Client: The target is UPF0235 protein CL505_02735, from Actinomycetota.

Target sequence: MPPPEPFRFPVRIRPRARSEHVGGTWGPDGVLLAAVQAPAVDGKANKAVLRALATALEISRRNLRIVGGERSRDKLVEVADPPVDMSERLGQLLSI

Starting binder: SSALERIIEEIEAQGRRVAELRRRGEGSEDEIAEEYSEIAERVLAHAREHLEEADEVLRAMRRAGLSDLAEMVEWVVEQRRARQ

Predicted structure:
Amino acid sequence: MPPPEPFRFPVRIRPRARSEHVGGTWGPDGVLLAAVQAPAVDGKANKAVLRALATALEISRRNLRIVGGERSRDKLVEVADPPVDMSERLGQLLSI
Amino acid sequence: SSALERIIEEIEAQGRRVAELRRRGEGSEDEIAEEYSEIAERVLAHAREHLEEADEVLRAMRRAGLSDLAEMVEWVVEQRRARQ
């Protein structure tokens, strides 16, 4: 059987936060907020972002990657083999 | 001039600022991330008011060397269009 299609969603990063937090919406476009303690530099922030998202979404870290905006606070994240309730999980985080 | 001409000028200016920051080399990563975030906000705001112009804006982003960011903006634009 072919694998499920990847799921993509945007995320806005708040660097240098006092604590790690995933939840809430940035702007009117349904963009998830993720606060990380790392500075806004590409590699460090990206690693922290993916770890925080994996934990919040209850998804394996190895199934997440950044496919756009790698050098930006505004990133596009892809989930390989997404769970069937992926949209529901994301929606719950957007509501926080 | 039109809102489209203004946002395209802003995109071109941001592309030049990012190129300048990259030429400085090490230590510019935070500044580049801020530049990308600022133009993303302006482009998305423009698309909210003028969704029919989004393809022209995306082409300008790609011409200005902002193709990586354009992928994210394109996704958001496509989701907005699907809600129509």
């Amino acid at each position: 059987m072919p694998p499920p299609e990847p799921f993509r969603f945007p995320v806005r990063i708040r660097p240098r936060a006092r604590s790690e937090h995933v939840g809430g919406t940035w702007g009117p476009d349904g963009v998830l907020l993720a606060a990380v303690q790392a500075p806004a530099v590409d590699g460090k922030a990206n690693k922290a972002v993916l770890r925080a998202l994996a934990t919040a979404l209850e998804i394996s870290r190895r199934n997440l990657r950044i496919v756009g905006g790698e050098r930006s606070r505004d990133k596009l994240v892809e989930v390989a083999d997404p769970p069937v309730d992926m949209s529901e999980r994301l929606g719950q985080l957007l509501s926080i | 001039s039109s809102a489209l001409e203004r946002i395209i000028e802003e995109i071109e200016a941001q592309g030049r600022r990012v190129a300048e920051l990259r030429r400085r080399g090490e230590g510019s990563e935070d500044e580049i991330a801020e530049e990308y975030s600022e133009i993303a906000e302006r482009v998305l705001a423009h698309a909210r008011e003028h969704l029919e112009e989004a393809d022209e804006v995306l082409r300008a982003m790609r011409r200005a060397g902002l193709s990586d960011l354009a992928e994210m903006v394109e996704w958001v634009v496509e989701q907005r269009r699907a809600r129509q």

Consultant: Every structure and outcome here comes from prediction rather than measurement.

Client: How does predicted affinity change with the binder mutation R80Q?

Consultant: It holds steady. R80, on the binder's helix 4, forms a salt bridge with target D29. Glutamine gives up that charge, so the bridge seems dispensable, though this candidate's pose is uncertain. The starting design remains our baseline, the best so far.

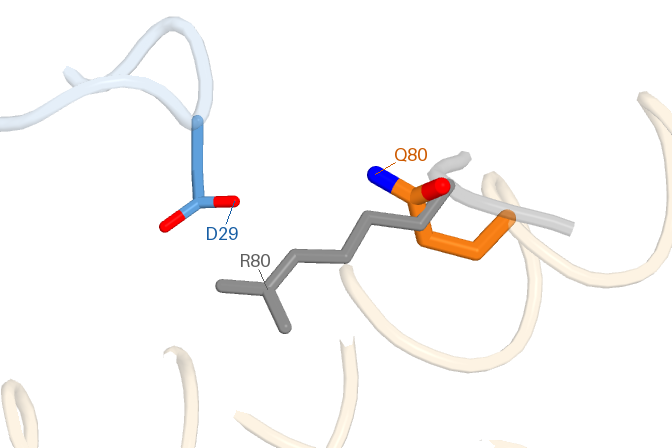
R80Q beside target D29, with the old side chain gray, the new one orange and target residues blue. The close-ups each come from a single predicted structure, whose polar contacts are dashed; the text goes by what most predictions agree on, which may be fewer bonds.

Client: Tell me whether E41K leaves binding better or worse than the baseline.

Consultant: Worse, by prediction. E41, on helix 2, rests against target W26. Lysine reverses the charge, but it cannot be placed reliably, so the cause is unclear. E41 stays.

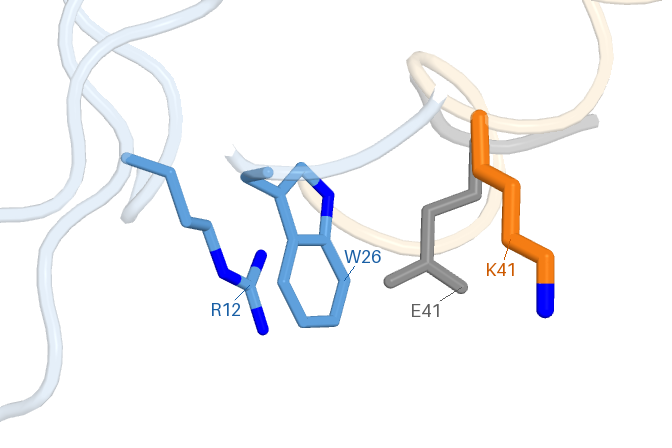
E41K with target R12 and W26.

Client: Would the binder bind better or worse after I32Y?

Consultant: Neither; it is expected to be similar. I32, on helix 2, has no consistent contact with the target, and the position of the larger tyrosine is unresolved. The baseline stands.

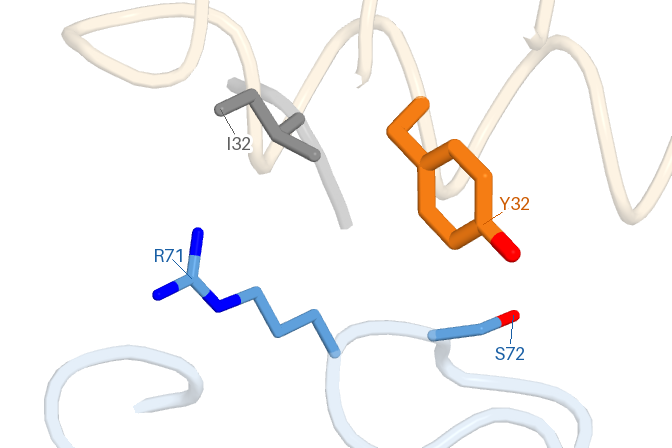
I32Y near target R71 and S72.

Client: What's the binding verdict on E41V?

Consultant: Unfavorable: weaker predicted binding. A short, branched side chain replaces the glutamate lying against target W26, and no dependable pose emerges. Since lysine also loses ground, this position may prefer a negative charge. We keep E41.

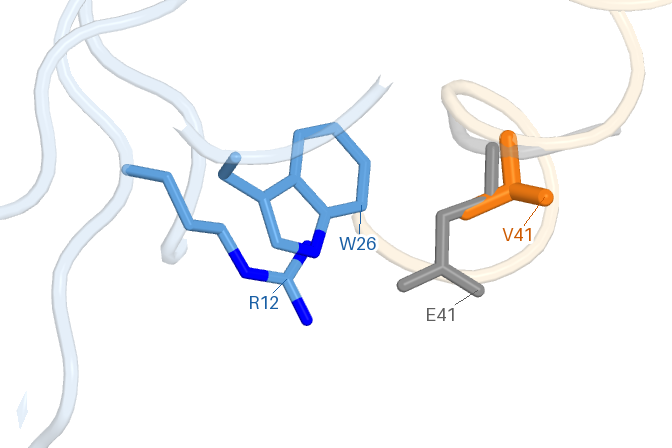
E41V with target R12 and W26.

Client: Describe the change in predicted affinity from E29Q plus L69P.

Consultant: It falls. Binder E29 leans on target V41, while binder L69 only grazes target S72 and D74. The new contacts are uncertain. Proline lacks a backbone amide hydrogen and could disrupt helix 4, but the two effects cannot be separated. Neither mutation is kept.

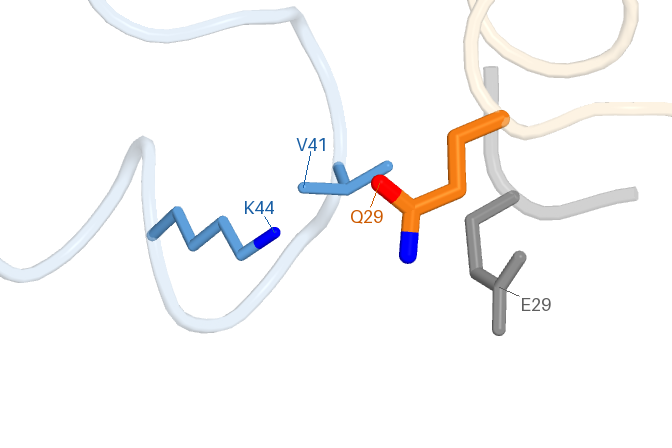
E29Q, overlaid on the earlier design's pose, with target V41 and K44.

Client: Does M72Y leave binding better or worse than the baseline?

Consultant: Far better, in the prediction. M72, on helix 4, sits against target P10 and D74. Tyrosine keeps both and also reaches target K75 and L76, so its broad, rigid ring probably covers these strands more fully. The gain comes even though binder E41 leaves target W26 and binder R48 loses its salt bridge to target D29. This candidate becomes the baseline.

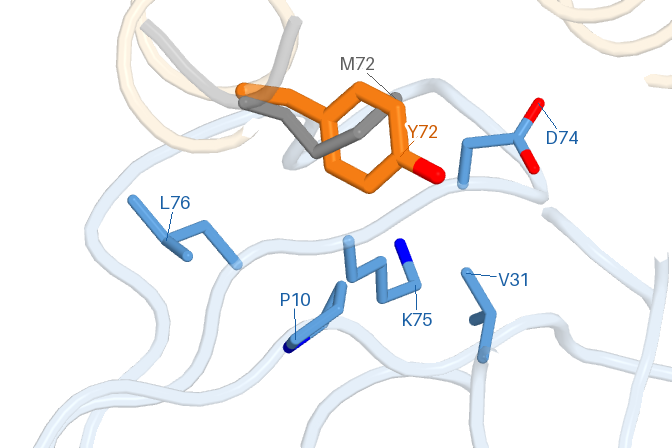
M72Y among target P10, V31, D74, K75 and L76.

Client: Would it bind better or worse after A33Y and Y72H?

Consultant: Worse, the prediction suggests. Binder A33 only brushes target R71 and R73, whereas tyrosine packs against both, plus target A40 and S72. Histidine at binder position 72 hydrogen-bonds to the backbone of target D74 but loses target P10. Among other shifts, binder S37 trades its bond to target D74 for the backbone of target R73. The smaller ring may be costly, though either mutation could be responsible. Both are dropped.

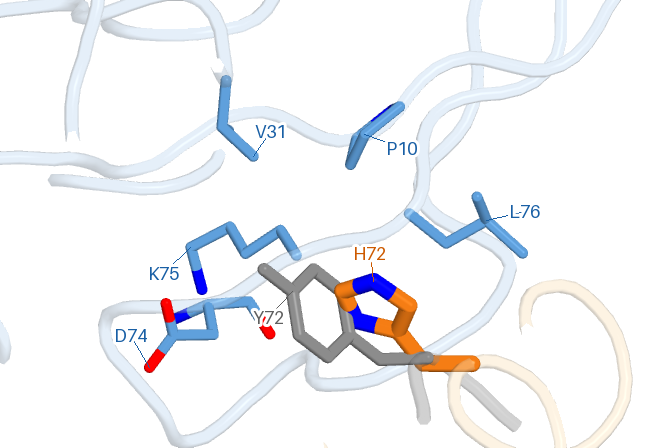
Y72H among target P10, V31, D74, K75 and L76.

Client: What's the verdict on W75H?

Consultant: Favorable: stronger predicted binding. W75, on helix 4, covers target R8, F9, P10 and L76, and histidine retains all but F9. Binder I32 now meets target R71, binder V76 meets target P10, and binder R48 regains target D29, while binder E29 leaves target V41. The smaller ring may let the helices settle differently. H75 joins the baseline.

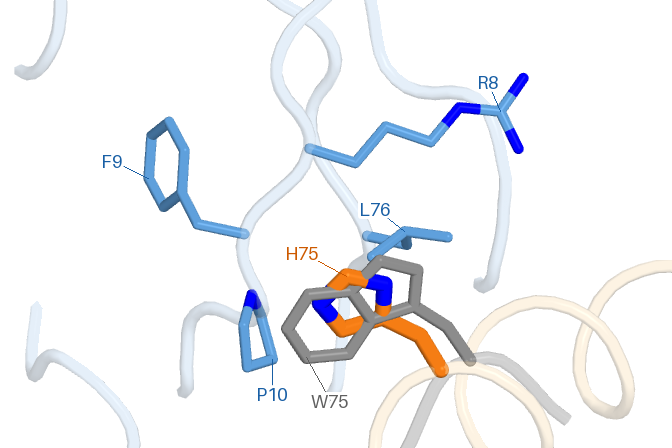
W75H against target R8, F9, P10 and L76.

Client: What happens to predicted affinity with D68G and R83I?

Consultant: It falls. Binder D68 lies along target G68, G69 and E70, hydrogen-bonding to the backbone of the last two. Glycine keeps only the backbone-to-backbone bond with target G69. Isoleucine loses binder R83's faint touch on target D29, and binder S37 loses its bond to target D74. Removing the aspartate is the likelier cause, though it is not isolated here. The baseline is unchanged.

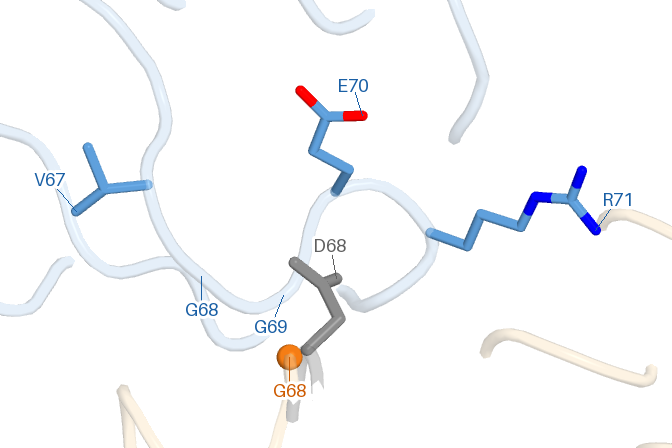
D68G alongside target V67 through R71.

Client: Tell me whether S37D makes binding better or worse.

Consultant: Neither; modelled binding looks about equal. S37, on helix 2, hydrogen-bonds to target D74. Aspartate instead forms salt bridges with target R12 and R73, but sits near the negative charge of that same D74. Attraction and repulsion may cancel. Serine stays.

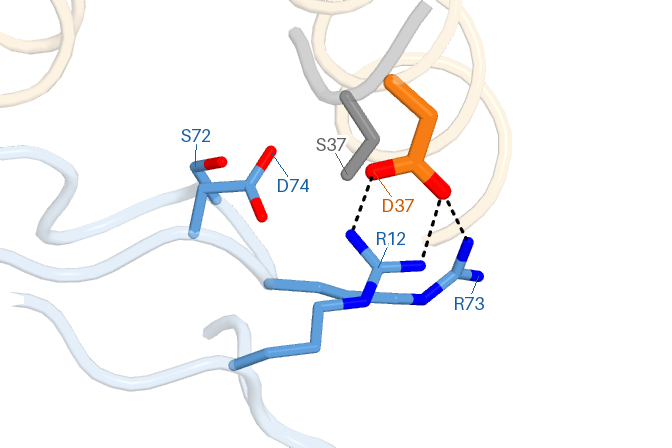
S37D with target R12, S72, R73 and D74.

Client: Would binding be better or worse after D68I?

Consultant: Far worse, as computed, with no trustworthy pose. Isoleucine's side chain cannot accept hydrogen bonds from the backbone of target G69 and E70 as aspartate can, and its branched shape may fit poorly there. This supports an anchoring role for binder D68, which we retain.

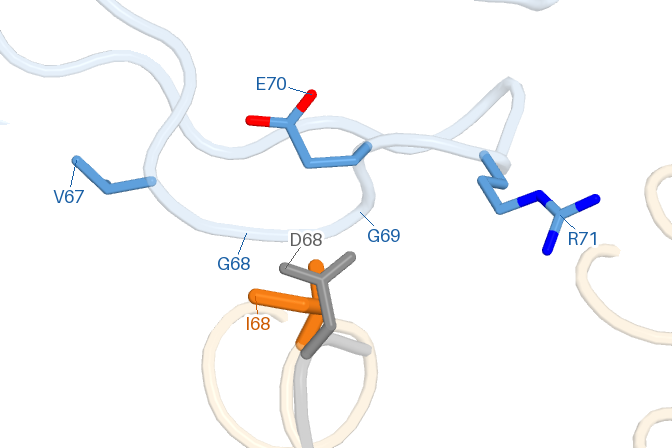
D68I, overlaid on the earlier design's pose, alongside target V67 through R71.

Client: What's the binding verdict on Y36L?

Consultant: Favorable: binding is predicted to strengthen. Both side chains, on helix 2, press against the target loop at R71 and S72. The only new feature is binder E29 approaching the like-charged target D42, so the contacts don't explain the gain. L36 is carried forward.

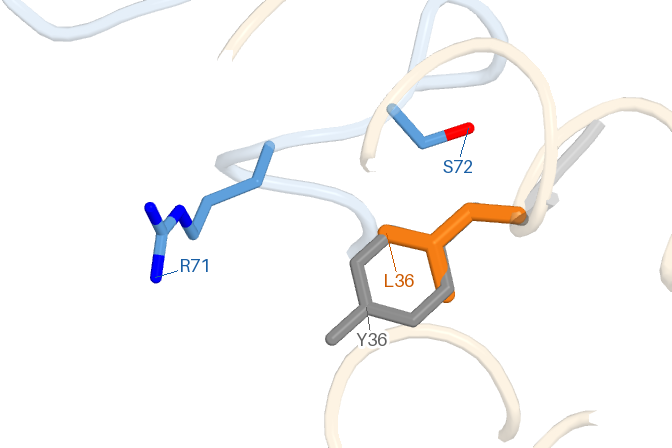
Y36L against target R71 and S72.

Client: Describe how predicted affinity responds to Y72L.

Consultant: It drops. Leucine still touches target D74, K75 and L76 but loses P10, as do binder H75, V76 and Q79. A new salt bridge from binder E41 to target R12 evidently doesn't compensate. Of the four residues seen at position 72, only tyrosine spans both target P10 and L76, which may explain its advantage. It stays.

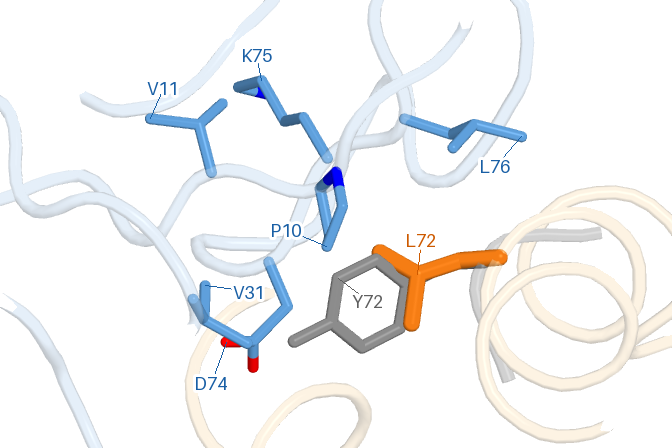
Y72L among target P10, V11, V31, D74, K75 and L76.

Client: Is binding better or worse than the baseline with R22E?

Consultant: Neither; the predictions are about level. R22, on helix 1, puts a positive charge near target R71. Glutamate turns that into packing and a salt bridge, while binder D68 ends up near the like-charged target E70. An attractive new pair need not bring a net gain, and the baseline stands.

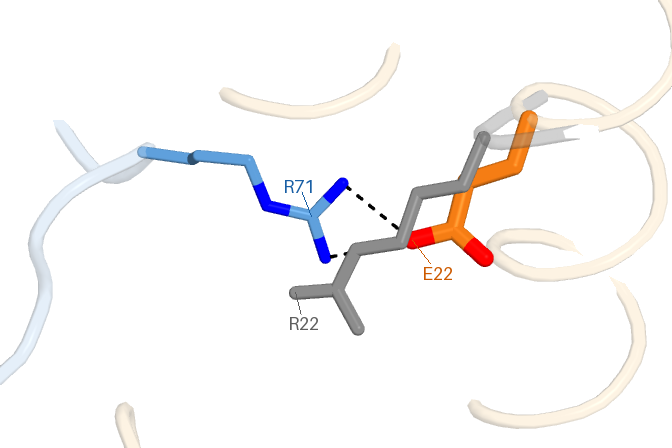
R22E beside target R71.

Client: Would R83N make it bind better or worse?

Consultant: Neither; similar binding is expected. Binder R83, near the chain's end, only skims target D29, and asparagine makes no lasting contact. There seems little to lose here. The mutation is set aside.

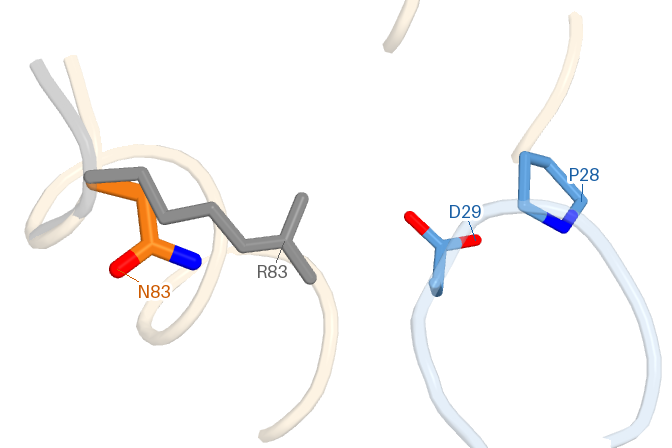
R83N near target P28 and D29.

Client: What's the verdict on S37D now that the baseline carries L36?

Consultant: Indifferent: no real change in predicted binding. Serine here bonds to target D74 and the backbone of target R73. Aspartate again bridges to target R12 and R73, now also packing against the latter, but the nearby D74 charge plausibly offsets this. S37 remains.

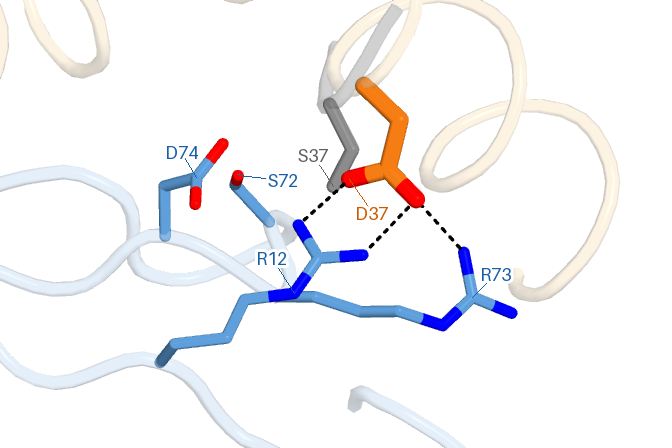
S37D with target R12, S72, R73 and D74.

Client: How does predicted affinity change with R22I and D30A?

Consultant: It holds steady. Isoleucine replaces the like-charge pairing at target R71 with packing, while alanine removes binder D30's salt bridge to target R16. Binder E29 also moves clear of target D42. The effects could cancel or each be small. Neither mutation is adopted.

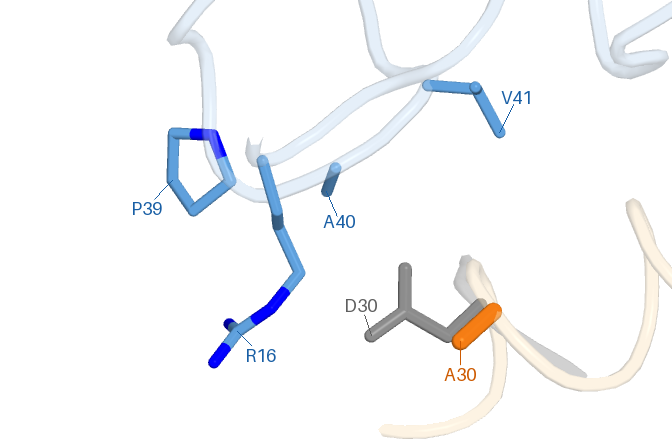
D30A with target R16, P39, A40 and V41.

Client: Tell me whether H75F leaves binding better or worse than the baseline.

Consultant: Neither; predicted binding looks about equal. Binder H75 rests on target R8, P10 and L76 and hydrogen-bonds to the backbone of R8. Phenylalanine cannot make that bond, but it keeps the packing and adds target F9, perhaps an even trade. Elsewhere, binder Q79 loses target P10 and binder E29 moves away from target D42. Histidine stays.

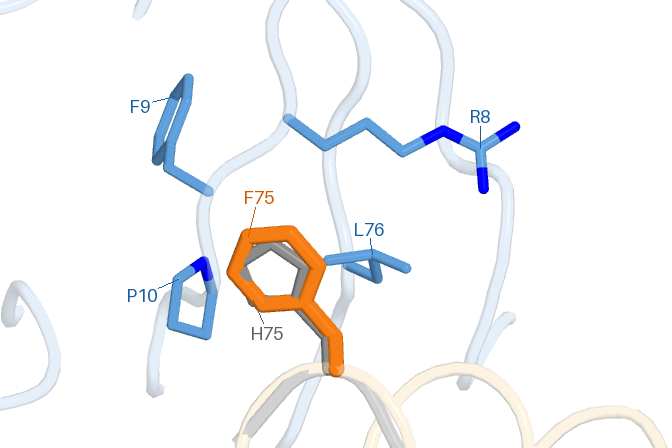
H75F against target R8, F9, P10 and L76.

Client: Would the binder bind better or worse after R22D with R80M?

Consultant: Better, according to the prediction. Aspartate replaces the repulsion at target R71 with a salt bridge, while methionine gives up the bridge to target D29 and hardly reaches it. Binder E29 also pairs with target R71 and leaves target D42. New hydrogen bonds join binder S37 to target S72, and binder Q79 to the backbone of target D29. Neither mutation can take sole credit, especially as R22E makes a similar bridge without a gain. Both enter the baseline.

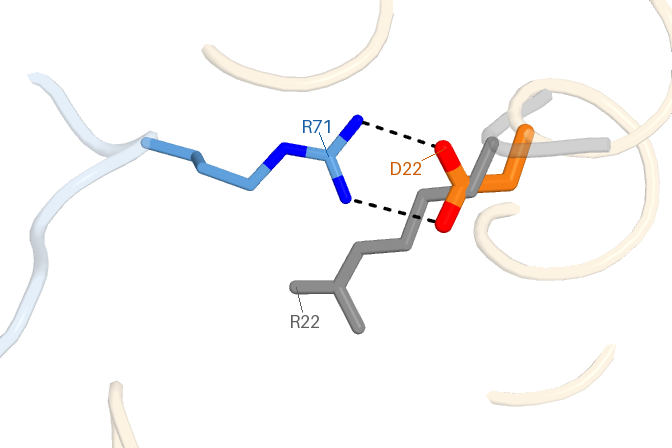
R22D beside target R71.

Client: Which candidate is best overall?

Consultant: The one carrying R22D, Y36L, M72Y, W75H and R80M. Its predicted binding is far better than the start's, and its interface is modelled with confidence.

Its sequence: SSALERIIEEIEAQGRRVAELDRRGEGSEDEIAEELSEIAERVLAHAREHLEEADEVLRAMRRAGLSDLAEYVEHVVEQMRARQ

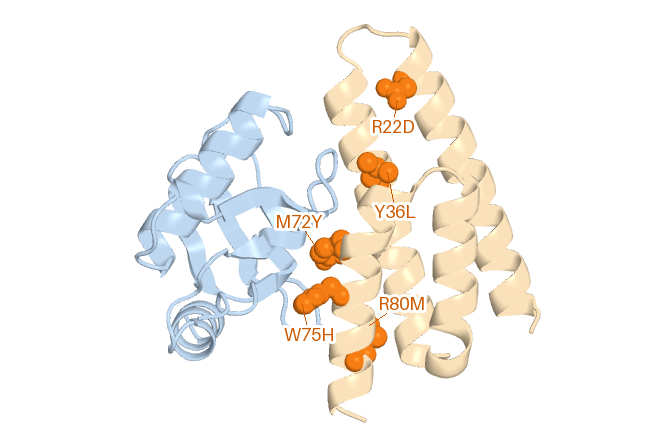
The final complex, with the target pale blue, the binder pale orange and side chains that differ from the start as orange spheres.

Client: What does this target want from a binder?

Consultant: The predictions favor two anchors on helix 4: aspartate at 68, bonding to the backbone of target G69 and E70, and tyrosine at 72, spanning target P10, D74, K75 and L76. At binder position 75, they prefer histidine to tryptophan, and phenylalanine does about as well as histidine.

On helix 2, they favor leucine over tyrosine at 36, against target R71 and S72, and glutamate at 41, which ends up paired with target R12. Serine and aspartate do about equally well at 37. Binder D22, E29, D30 and E34 face the target's arginines, although an extra salt bridge does not reliably help.

They argue against isoleucine at binder position 68, leucine or methionine at 72, and lysine or valine at 41. Glycine at 68, proline at 69 and histidine at 72 are also suspect, but each appears only alongside another mutation.